Mutating an antibody Fv against a cyanobacterial EVE domain

The target was an EVE domain-containing protein from Cyanobacteriota, and the sequence used may be just one domain of it. The site was made mostly of loops, with an adjoining stretch of strand and part of a helix. All structures and effects on binding described here were computed rather than measured, and they may be mistaken.

Target sequence: MAYWLLKSEPHVYSYADLERDRQTIWDGVNNNLALKYIRTMQPKDLALIYHTGDERRAIGIAEVISLPYVDPKLDDPKRAVVDVKAVRSLPQPVTLAQIKQDPDFEGFDLIRISRLSVVPVSEVHWQKILKLAEL

Starting Fv: VH: EVQLVESGGGLVQPGGSLRLSCATSGYFSSYGVTHWVRQAPGKGLEWVASIQDDDGKTNYNQRFKGRFTISLDKSKRTAYLQMNSLRAEDTAVYYCASVGLMGKTYWGQGTLVTVSS VL: DIQMTQSPSSLSASVGDRVTITCRASQSLSNEYLIFLHWYQQKPGKAPKVLISYASRLRSGVPSRFSGSGSGTDFTLTISSLQPEDFATYYCQHSYIYPYTFGQGTKVEIK

In silico complex, binder last:
């Protein structure tokens, strides 16, 4: 089981939208490193859904429910996607500011690679984020 | 909210040319695919062509034998269908449709093309 | 090209009836992961609307009385309890390989 963080603009697709839909294809990724990460995902992996823009916070948990596959809408074999489902919202959202000020997150790619939209999360960082969210 | 609006339909003589436009308003990303689909009066739906919004890769229904060309102007958020050597059987309502993020699909209202003497 | 054949071409039914429309493709629409079959509703004078994607995935905002099933070459759209607003023509469409094709349509009339 691996842990991830998936970025989305809330005005485009929010965690509330995912809760309404129950599940969705997670598409739109075009960065090579992010696509490489998507290709390593497996069913039952967990992901934080992170709202970008003005919010800059993790807001909820999703579960990967498919193997990686090629985006069926595009004629481009490099565009990998997975399906995800809503699991639960976080009792307390966890902001980028909280993560940046905590030295336990040193080396976390959310901080180091600000433009990366699919971020691997170590088990240690995952558990720390859950504690900040009061889980 | 995303809206698609077709324009450029009208009456044209056989052998003539016409360019249809599909303007997108509301949120726009460079992800997605734009399609043209037509429907002759009283008939079913027929797929015409597609273009990928990011790299401009196109696909065509070969039934039209290269008479139709799809294109995209990203700066205007507008897709086009150039139709040449028009025939009476090309008379139809022409729809544009967009398939975007999370598989969301949008359709325009359609524009009527009539090919008649 | 893949031929898409719908049955019936038209039907007339009462509010509350269960309605079943079938679609047959001339070849399988599946890869190892997805079934490239979609269902559209079109009301007179309006653009088509996607009801179901990938054989069974109900689109957001579509009433739960609509469902899709099938695999390989044989597919079914079901309306569990027909409503007055369901008067429309229904199309299946594949996106397996270019060119994409539609079935000929099934007109549903409310008695």
């Amino acid at each position: 089981m691996a842990y991830w963080l998936l970025k989305s603009e809330p005005h485009v697709y929010s965690y509330a939208d995912l809760e309404r839909d129950r599940q969705t294809i997670w598409d739109g990724v075009n960065n090579n490193l992010a696509l490489k990460y998507i290709r390593t995902m497996q069913p039952k992996d967990l992901a934080l859904i992170y709202h970008t823009g003005d919010e800059r916070r993790a807001i909820g948990i999703a579960e990967v429910i498919s193997l990686p596959y090629v985006d069926p809408k595009l004629d481009d074999p490099k565009r990998a996607v997975v399906d995800v489902k809503a699991v639960r919202s976080l009792p307390q959202p966890v902001t980028l500011a909280q993560i940046k000020q905590d030295p336990d997150f040193e080396g976390f790619d959310l901080i180091r690679i600000s433009r990366l939209s699919v971020v691997p999360v170590s088990e240690v960082h995952w558990q720390k984020i859950l504690k900040l969210a009061e889980l | 909210e995303v809206q698609l609006v077709e324009s450029g339909g009208g009456l044209v003589q056989p052998g003539g040319s016409l360019r249809l436009s599909c303007a997108t308003s509301g949120y726009f990303s460079s992800y997605g695919v734009t399609h043209w689909v037509r429907q002759a009066p009283g008939k079913g739906l027929e797929w015409v062509a597609s273009i990928q919004d990011d790299d401009g890769k196109t696909n065509y229904n070969q039934r039209f034998k290269g008479r139709f060309t799809i294109s995209l102007d990203k700066s205007k958020r507008t897709a086009y269908l150039q139709m040449n050597s028009l025939r009476a059987e090309d008379t139809a309502v022409y729809y544009c449709a967009s398939v975007g993020l999370m598989g969301k699909t949008y359709w325009g209202q359609g524009t009527l093309v009539t090919v008649s003497s | 090209d893949i031929q898409m054949t719908q049955s019936p071409s038209s039907l007339s039914a009462s509010v509350g009836d269960r309605v079943t429309i079938t679609c047959r493709a001339s070849q399988s629409l599946s890869n190892e992961y997805l079934i490239f079959l979609h269902w559209y509703q079109q009301k007179p004078g309006k653009a088509p609307k996607v009801l179901i994607s990938y054989a069974s995935r109900l689109r957001s905002g579509v009433p739960s009385r609509f469902s899709g099933s099938g695999s390989g070459t044989d597919f079914t759209l079901t309306i569990s309890s027909l409503q007055p607003e369901d008067f429309a023509t229904y199309y299946c469409q594949h996106s397996y390989i270019y060119p994409y094709t539609f079935g000929q349509g099934t007109k549903v009339e409310i008695k």

Residues are numbered sequentially along each chain, without an antibody numbering scheme. Binder residues carry the prefix VH or VL, and unprefixed residues belong to the target. In the starting model, VH lay against V12, Y13, W26 to G28 and the loop running from D71 to R79. VL met Y69 and P72, and reached D21 and D83 through polar side chains.

1. The first variant combined VH Y27F, VH N59R and VL R57Y. VH Y27 had rested against V12, VH N59 had no consistent partner, and VL R57 had formed a salt bridge with D83. The variant was a much poorer predicted binder than the starting design. It could not be placed reliably on the target, so its contacts were unknown. Tyrosine cannot replace arginine's positive charge beside D83, a plausible cause, though either VH mutation could have contributed.

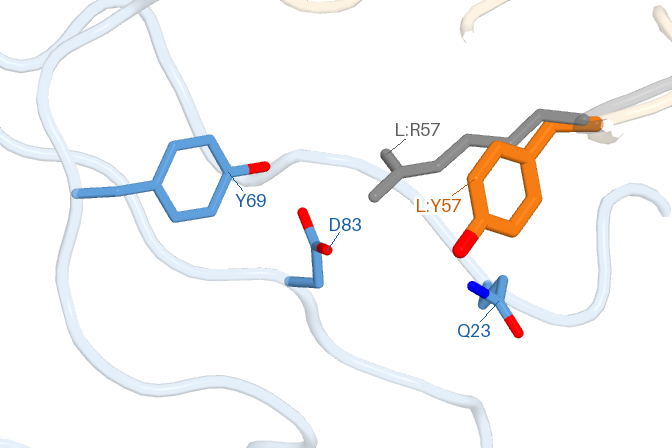
VL R57Y near Q23, Y69 and D83, with the variant laid onto the earlier pose, the old side chain in gray, the new one in orange and target residues in blue. The close-ups each come from a single predicted structure, whose polar contacts are dashed; the text follows the consensus of the predictions, so the two can differ.

2. VH Y27S and VH L101F were made together in the starting design. VH Y27 had touched V12, while VH L101 had only grazed V12, D27 and G28. Predicted affinity was higher, and this became the best design so far. VH S27 found no lasting partner, but VH F101 settled against V12 and G28. Glycine has no side chain and can leave room for a flat ring to lie close to the backbone. The phenylalanine was thus the likelier source of the gain, although it was not tested alone.

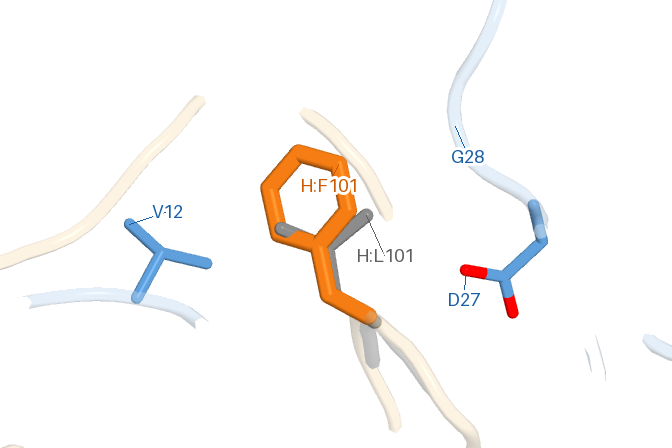
VH L101F beside target residues V12, D27 and G28.

3. VH F101I, alone, replaced the ring lying against V12 and G28. The result was a large predicted loss, and the phenylalanine stayed. VH I101 still reached V12 but no longer G28, and VH Y31 lost its hydrogen bond to D27. Hydrophobicity was apparently not enough here: a shorter, beta-branched side chain probably covered the patch less well and disturbed the neighboring contacts.

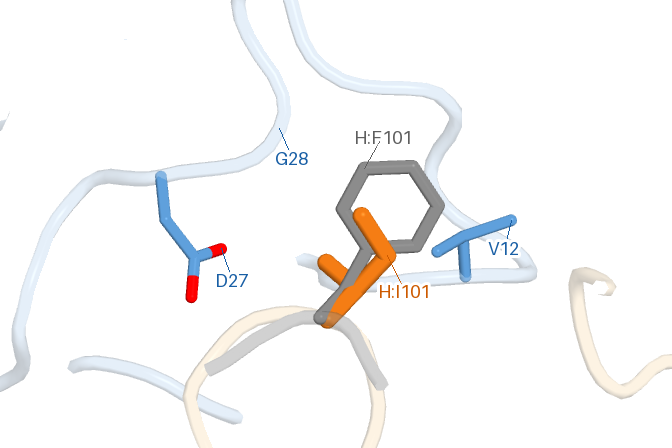
VH F101I with V12, D27 and G28 of the target.

4. This variant carried VH Y31F, VL Y54T and VL R57H. VH Y31 had hydrogen-bonded to D27, D71 and K73 and nestled among D27, G28, K73 and L74. VL Y54 had leaned on P72, and VL R57 had paired with D83. Predicted affinity was far lower than that of the best design so far. No dependable model of the complex emerged. The mutations removed a hydroxyl from an acidic neighborhood, a ring from a proline and a full positive charge from an aspartate, and any of these could have mattered.

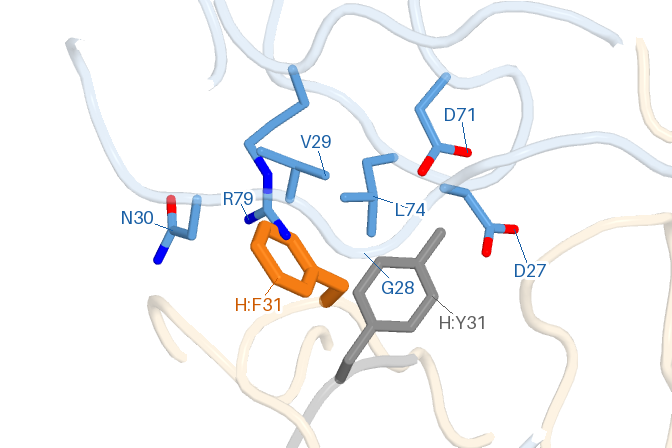
VH Y31F, laid onto the earlier pose, among target residues including D27, G28, D71 and L74.

5. VH G100N was combined with VL R57L and VL S60P. VH G100 had lightly brushed D27 and K73, VL R57 had bridged to D83, and VL S60 had hydrogen-bonded to R20 and D21. The variant was predicted to bind much more weakly. Its position on the target was uncertain. Leucine and proline could not offer the original polar interactions, and asparagine might have strained CDR-H3 where glycine had allowed freedom.

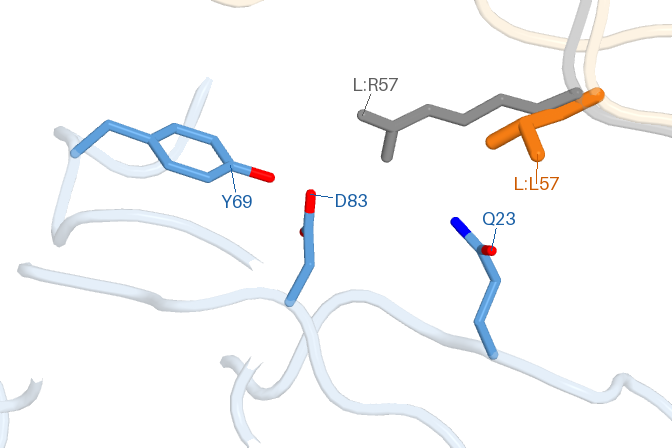
VL R57L near Q23, Y69 and D83, with the variant laid onto the earlier pose.

6. VH Y31S and VH Q52I changed neighbors along the same target loop. VH Y31 had hydrogen-bonded to D27, D71 and K73, while VH Q52 had touched L74 and bonded to the backbone of D75. Predicted affinity fell steeply. VH S31 kept only a hydrogen bond from its backbone to K73, and VH I52 touched L74 without bonding to D75. Serine has a hydroxyl but probably lacked the reach and surface of tyrosine, and isoleucine has no polar group to offer. Their shares of the loss could not be separated.

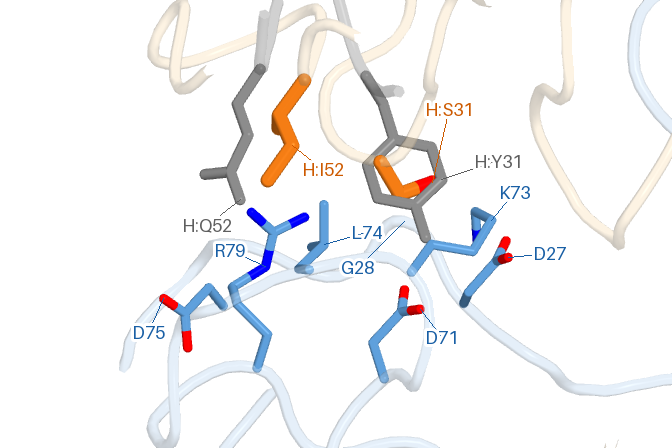
VH Y31S and VH Q52I with target residues including D27, D71, K73, L74 and D75.

7. VH S27Y restored the original tyrosine, alongside VL S95T and VL I97V in CDR-L3. None of the replaced residues had held a regular contact with the target. This was a better predicted binder and became the best design so far, with all three mutations carried forward. VH Y27 lay against H11 and V12, whereas VL T95 and VL V97 still had no consistent partners. The added aromatic surface was the simplest explanation, but an indirect effect through CDR-L3 remained possible.

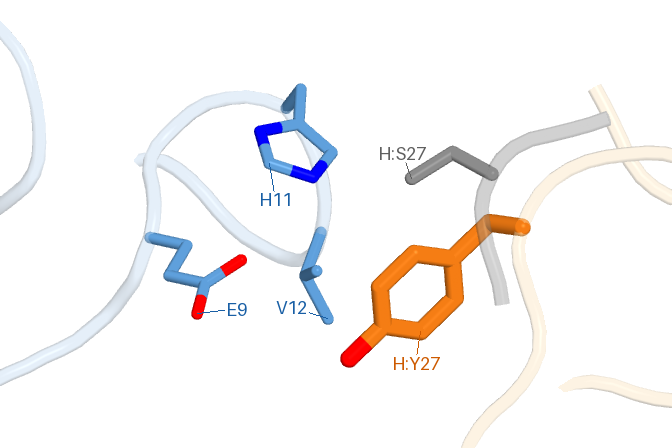
VH S27Y next to E9, H11 and V12.

8. VH Q52E was paired with VL Y33V. VH Q52 had touched L74 and D75 and bonded to the D75 backbone, and VL Y33 had rested on Y69. A large predicted loss followed. The Fv shifted on the target; VH E52 kept the backbone hydrogen bond but lost the close packing, and VL V33 still met Y69. A new negative charge near D75 and D76 may have been repelled, and valine offered Y69 less surface than a ring.

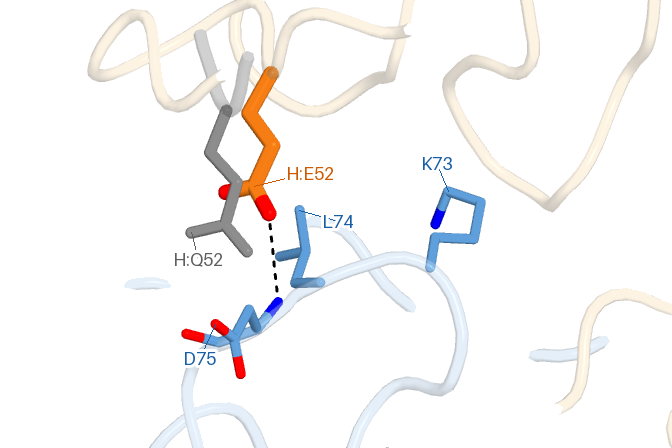
VH Q52E beside K73, L74 and D75.

9. VL F36Y added a hydroxyl to a ring that sat against P72. The variant was predicted to bind more tightly and became the best design so far. VL Y36 kept the P72 contact, the kind of pairing that aromatic rings and proline often form. As the only mutation it accounted for the predicted gain, but the contacts did not show why, since no hydrogen bond from it to the target appeared.

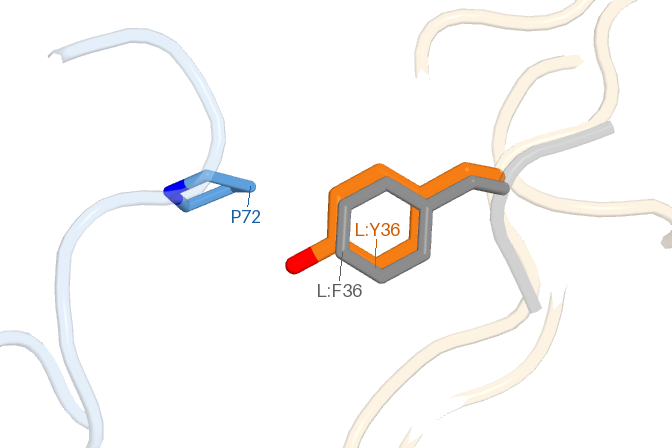
VL F36Y beside target residue P72.

10. VH Y31L, VH K57M and VL Y36N came next. VH Y31 had kept its hydrogen bonds to D27, D71 and K73 and by now also touched R79. VH K57 had lain against D75, and VL Y36 against P72. The combination was a far poorer predicted binder. The modelling gave no trustworthy placement. Plausible costs were the loss of the VH Y31 hydroxyl, of a positive charge near the acidic loop and of a ring at P72.

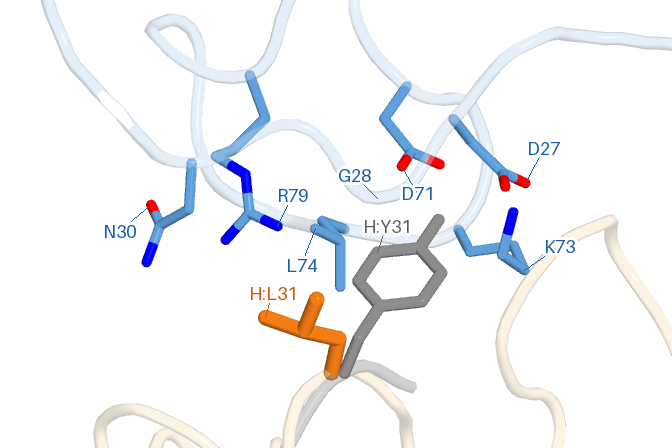
VH Y31L, laid onto the earlier pose, with target residues including D27, D71, K73 and R79.

11. VH Y31V was made with VH M102D. VH Y31 had linked D27 with D71 and K73. VH M102 had fitted against Y13, T24 and W26, with its backbone hydrogen-bonded to D27. Predicted affinity was much lower. The arrangement of the complex was left unresolved. Valine could not supply tyrosine's side-chain hydrogen bonds, and aspartate would bring a charge to a largely aromatic patch next to the acidic D27, so both were suspects.

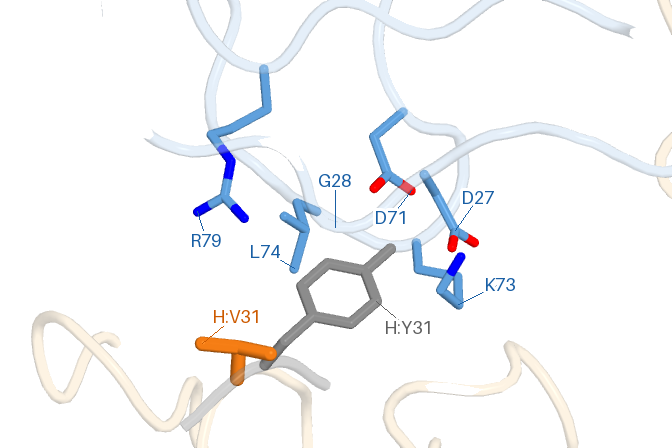
VH Y31V near D27, G28, D71 and K73, with the variant laid onto the earlier pose.

12. VL Y54W enlarged the ring that had been in contact with I25 and P72. This single mutation gave a large predicted loss. VL W54 merely skimmed I25 and no longer met P72, while elsewhere VH Y27 picked up a contact with H11. The bulkier indole probably could not sit where the tyrosine had, so the larger side chain made less contact.

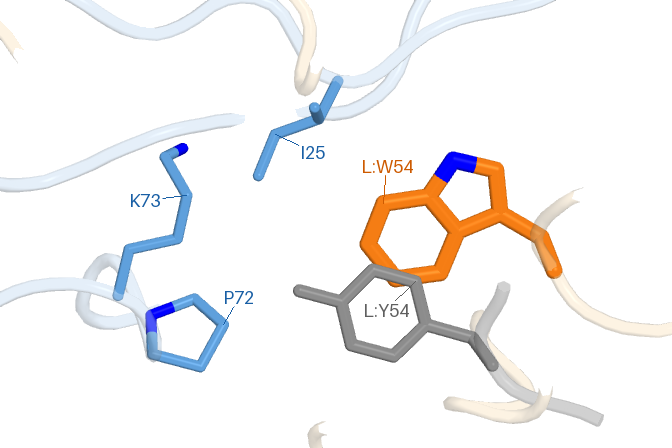
VL Y54W with I25, P72 and K73.

13. VL R57Y was tried again, this time with VL S60E. VL R57 had formed the salt bridge with D83, and VL S60 a hydrogen bond to R20. The variant was predicted to bind far more weakly. No credible binding position was found. Glutamate might in principle pair with R20, but it would also lie near D21. Together the mutations made CDR-L2 more negative opposite D21 and D83, which may explain the result.

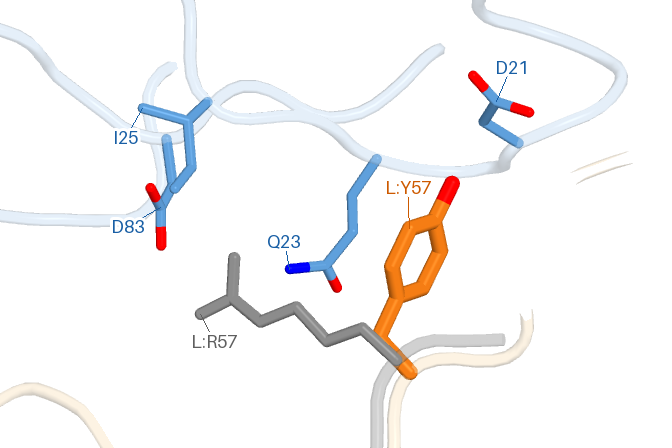
VL R57Y, laid onto the earlier pose, near D21, Q23, I25 and D83.

14. This variant held VH G100Y and VL Y36H. VH G100 had been in faint contact with D27 and K73, and VL Y36 had rested on P72. Predicted affinity dropped sharply. VH Y100 made no closer contact than glycine had, and VL H36 only grazed P72. VH K104 gained a salt bridge with D17 and VH D54 was no longer close to the like-charged D76, but VL S60 lost its bond to R20. The smaller ring probably covered P72 poorly, and the added bulk in CDR-H3 may have displaced its surroundings.

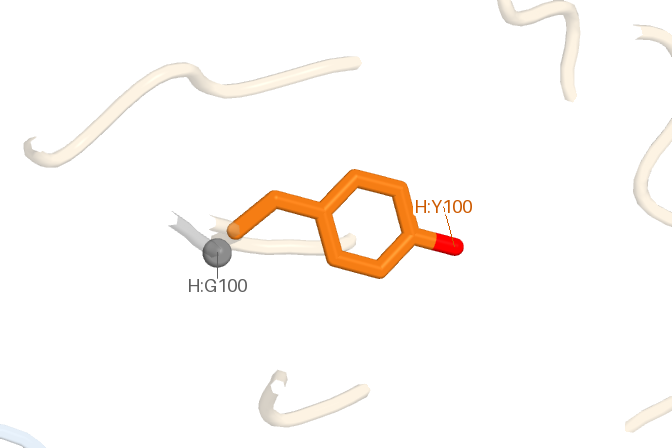
VH G100Y, with no target residue near enough to be drawn.

15. VL Y98W changed a CDR-L3 residue that had only just reached D75. Predicted affinity was about the same, and the mutation was not kept. VL W98 made fuller contact with D75, and VH Y27 touched H11. Extra ring surface against a charged, probably exposed side chain seemed to be worth little.

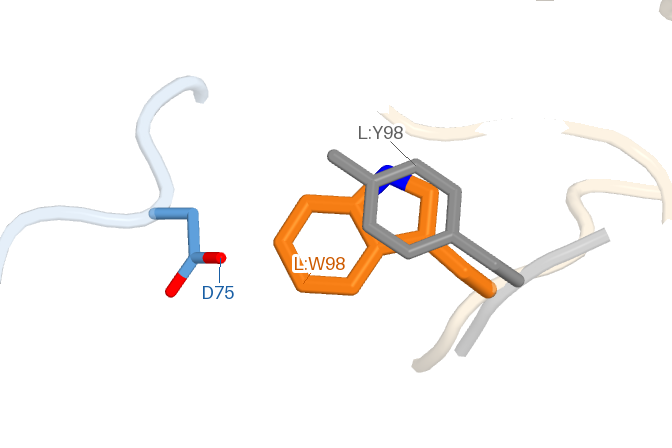
VL Y98W beside target residue D75.

16. VH Q52L, VH G100D and VL S60N were combined. VH Q52 had touched L74 and bonded to the D75 backbone, VH G100 had brushed D27 and K73, and VL S60 had bonded to R20. This was a much poorer predicted binder. Its placement was too uncertain for contacts to be read. Leucine could not make the glutamine's hydrogen bond, and aspartate would put a negative charge near D27, but neither effect was isolated.

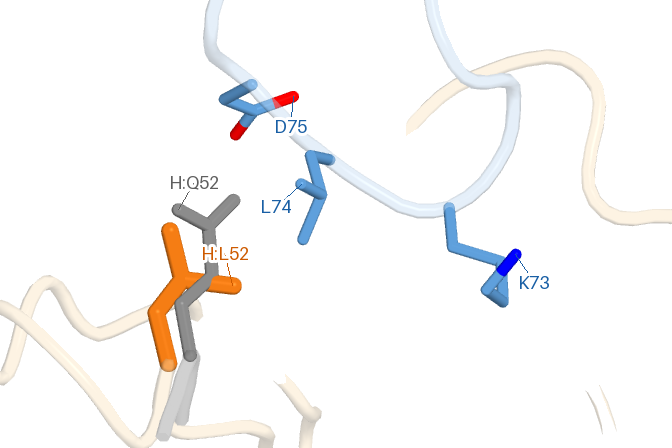
VH Q52L beside K73, L74 and D75, with the variant laid onto the earlier pose.

17. VH D54E and VL Y33F were made together. VH D54 had formed a salt bridge with R79 while lying near the like-charged D76, and VL Y33 had rested on Y69. Predicted affinity was essentially unchanged, and neither mutation was kept. VH E54 held the salt bridge without lying close to D76, and VL F33 still met Y69. Elsewhere, VH Y27 gained H11 and VL S60 gained D21, while VH Y31 lost R79 and VL Y54 lost I25. Both positions appeared to tolerate a change that kept the charge or the ring, though opposing effects could have cancelled.

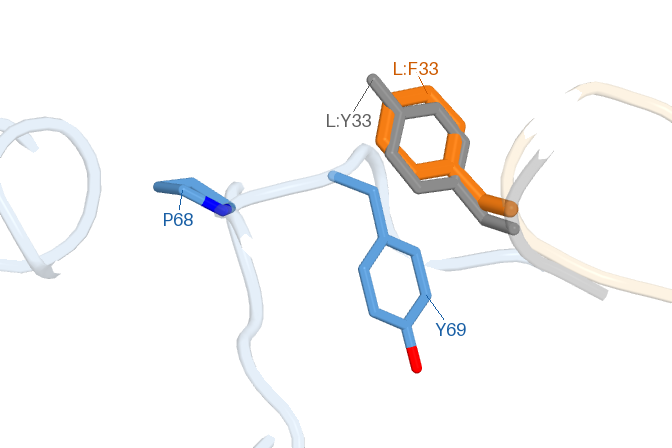
VL Y33F next to P68 and Y69.

The best design overall was variant 9. It differed from the start by VH L101F, VL F36Y, VL S95T and VL I97V, with VH Y27 back in place. It was a far better predicted binder than the starting Fv, and its interface was modelled with confidence.

Final Fv: VH: EVQLVESGGGLVQPGGSLRLSCATSGYFSSYGVTHWVRQAPGKGLEWVASIQDDDGKTNYNQRFKGRFTISLDKSKRTAYLQMNSLRAEDTAVYYCASVGFMGKTYWGQGTLVTVSS VL: DIQMTQSPSSLSASVGDRVTITCRASQSLSNEYLIYLHWYQQKPGKAPKVLISYASRLRSGVPSRFSGSGSGTDFTLTISSLQPEDFATYYCQHTYVYPYTFGQGTKVEIK

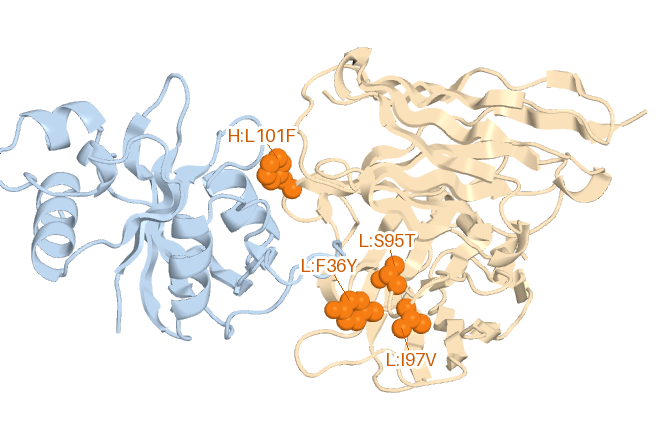
The whole final complex, with the target in pale blue, the binder in pale orange and side chains that differ from the start as orange spheres.

For this target, the predictions favored aromatic rings of the right size on its small nonpolar patches. The clearest evidence came from single mutations: phenylalanine over isoleucine at VH 101, against V12 and G28; tyrosine over phenylalanine at VL 36, against P72; and tyrosine over tryptophan at VL 54, against I25 and P72. Tyrosine at VH 27, by V12, and a ring at VL 33, by Y69, also appeared suitable.

The predictions also favored keeping VH Y31 among D27, D71 and K73, VL R57 opposite D83, VH Q52 at the D75 backbone, VH M102 against Y13 and W26, VL S60 near R20, and glycine at VH 100. Every variant that changed one of these was a large predicted loss, but each carried other mutations too, so their individual importance was inferred. Either acidic residue seemed acceptable at VH 54, facing R79. The changes to avoid, by these predictions, were removing polar partners from the target's aspartates, adding negative charge near them, and shrinking or enlarging a ring that already fitted.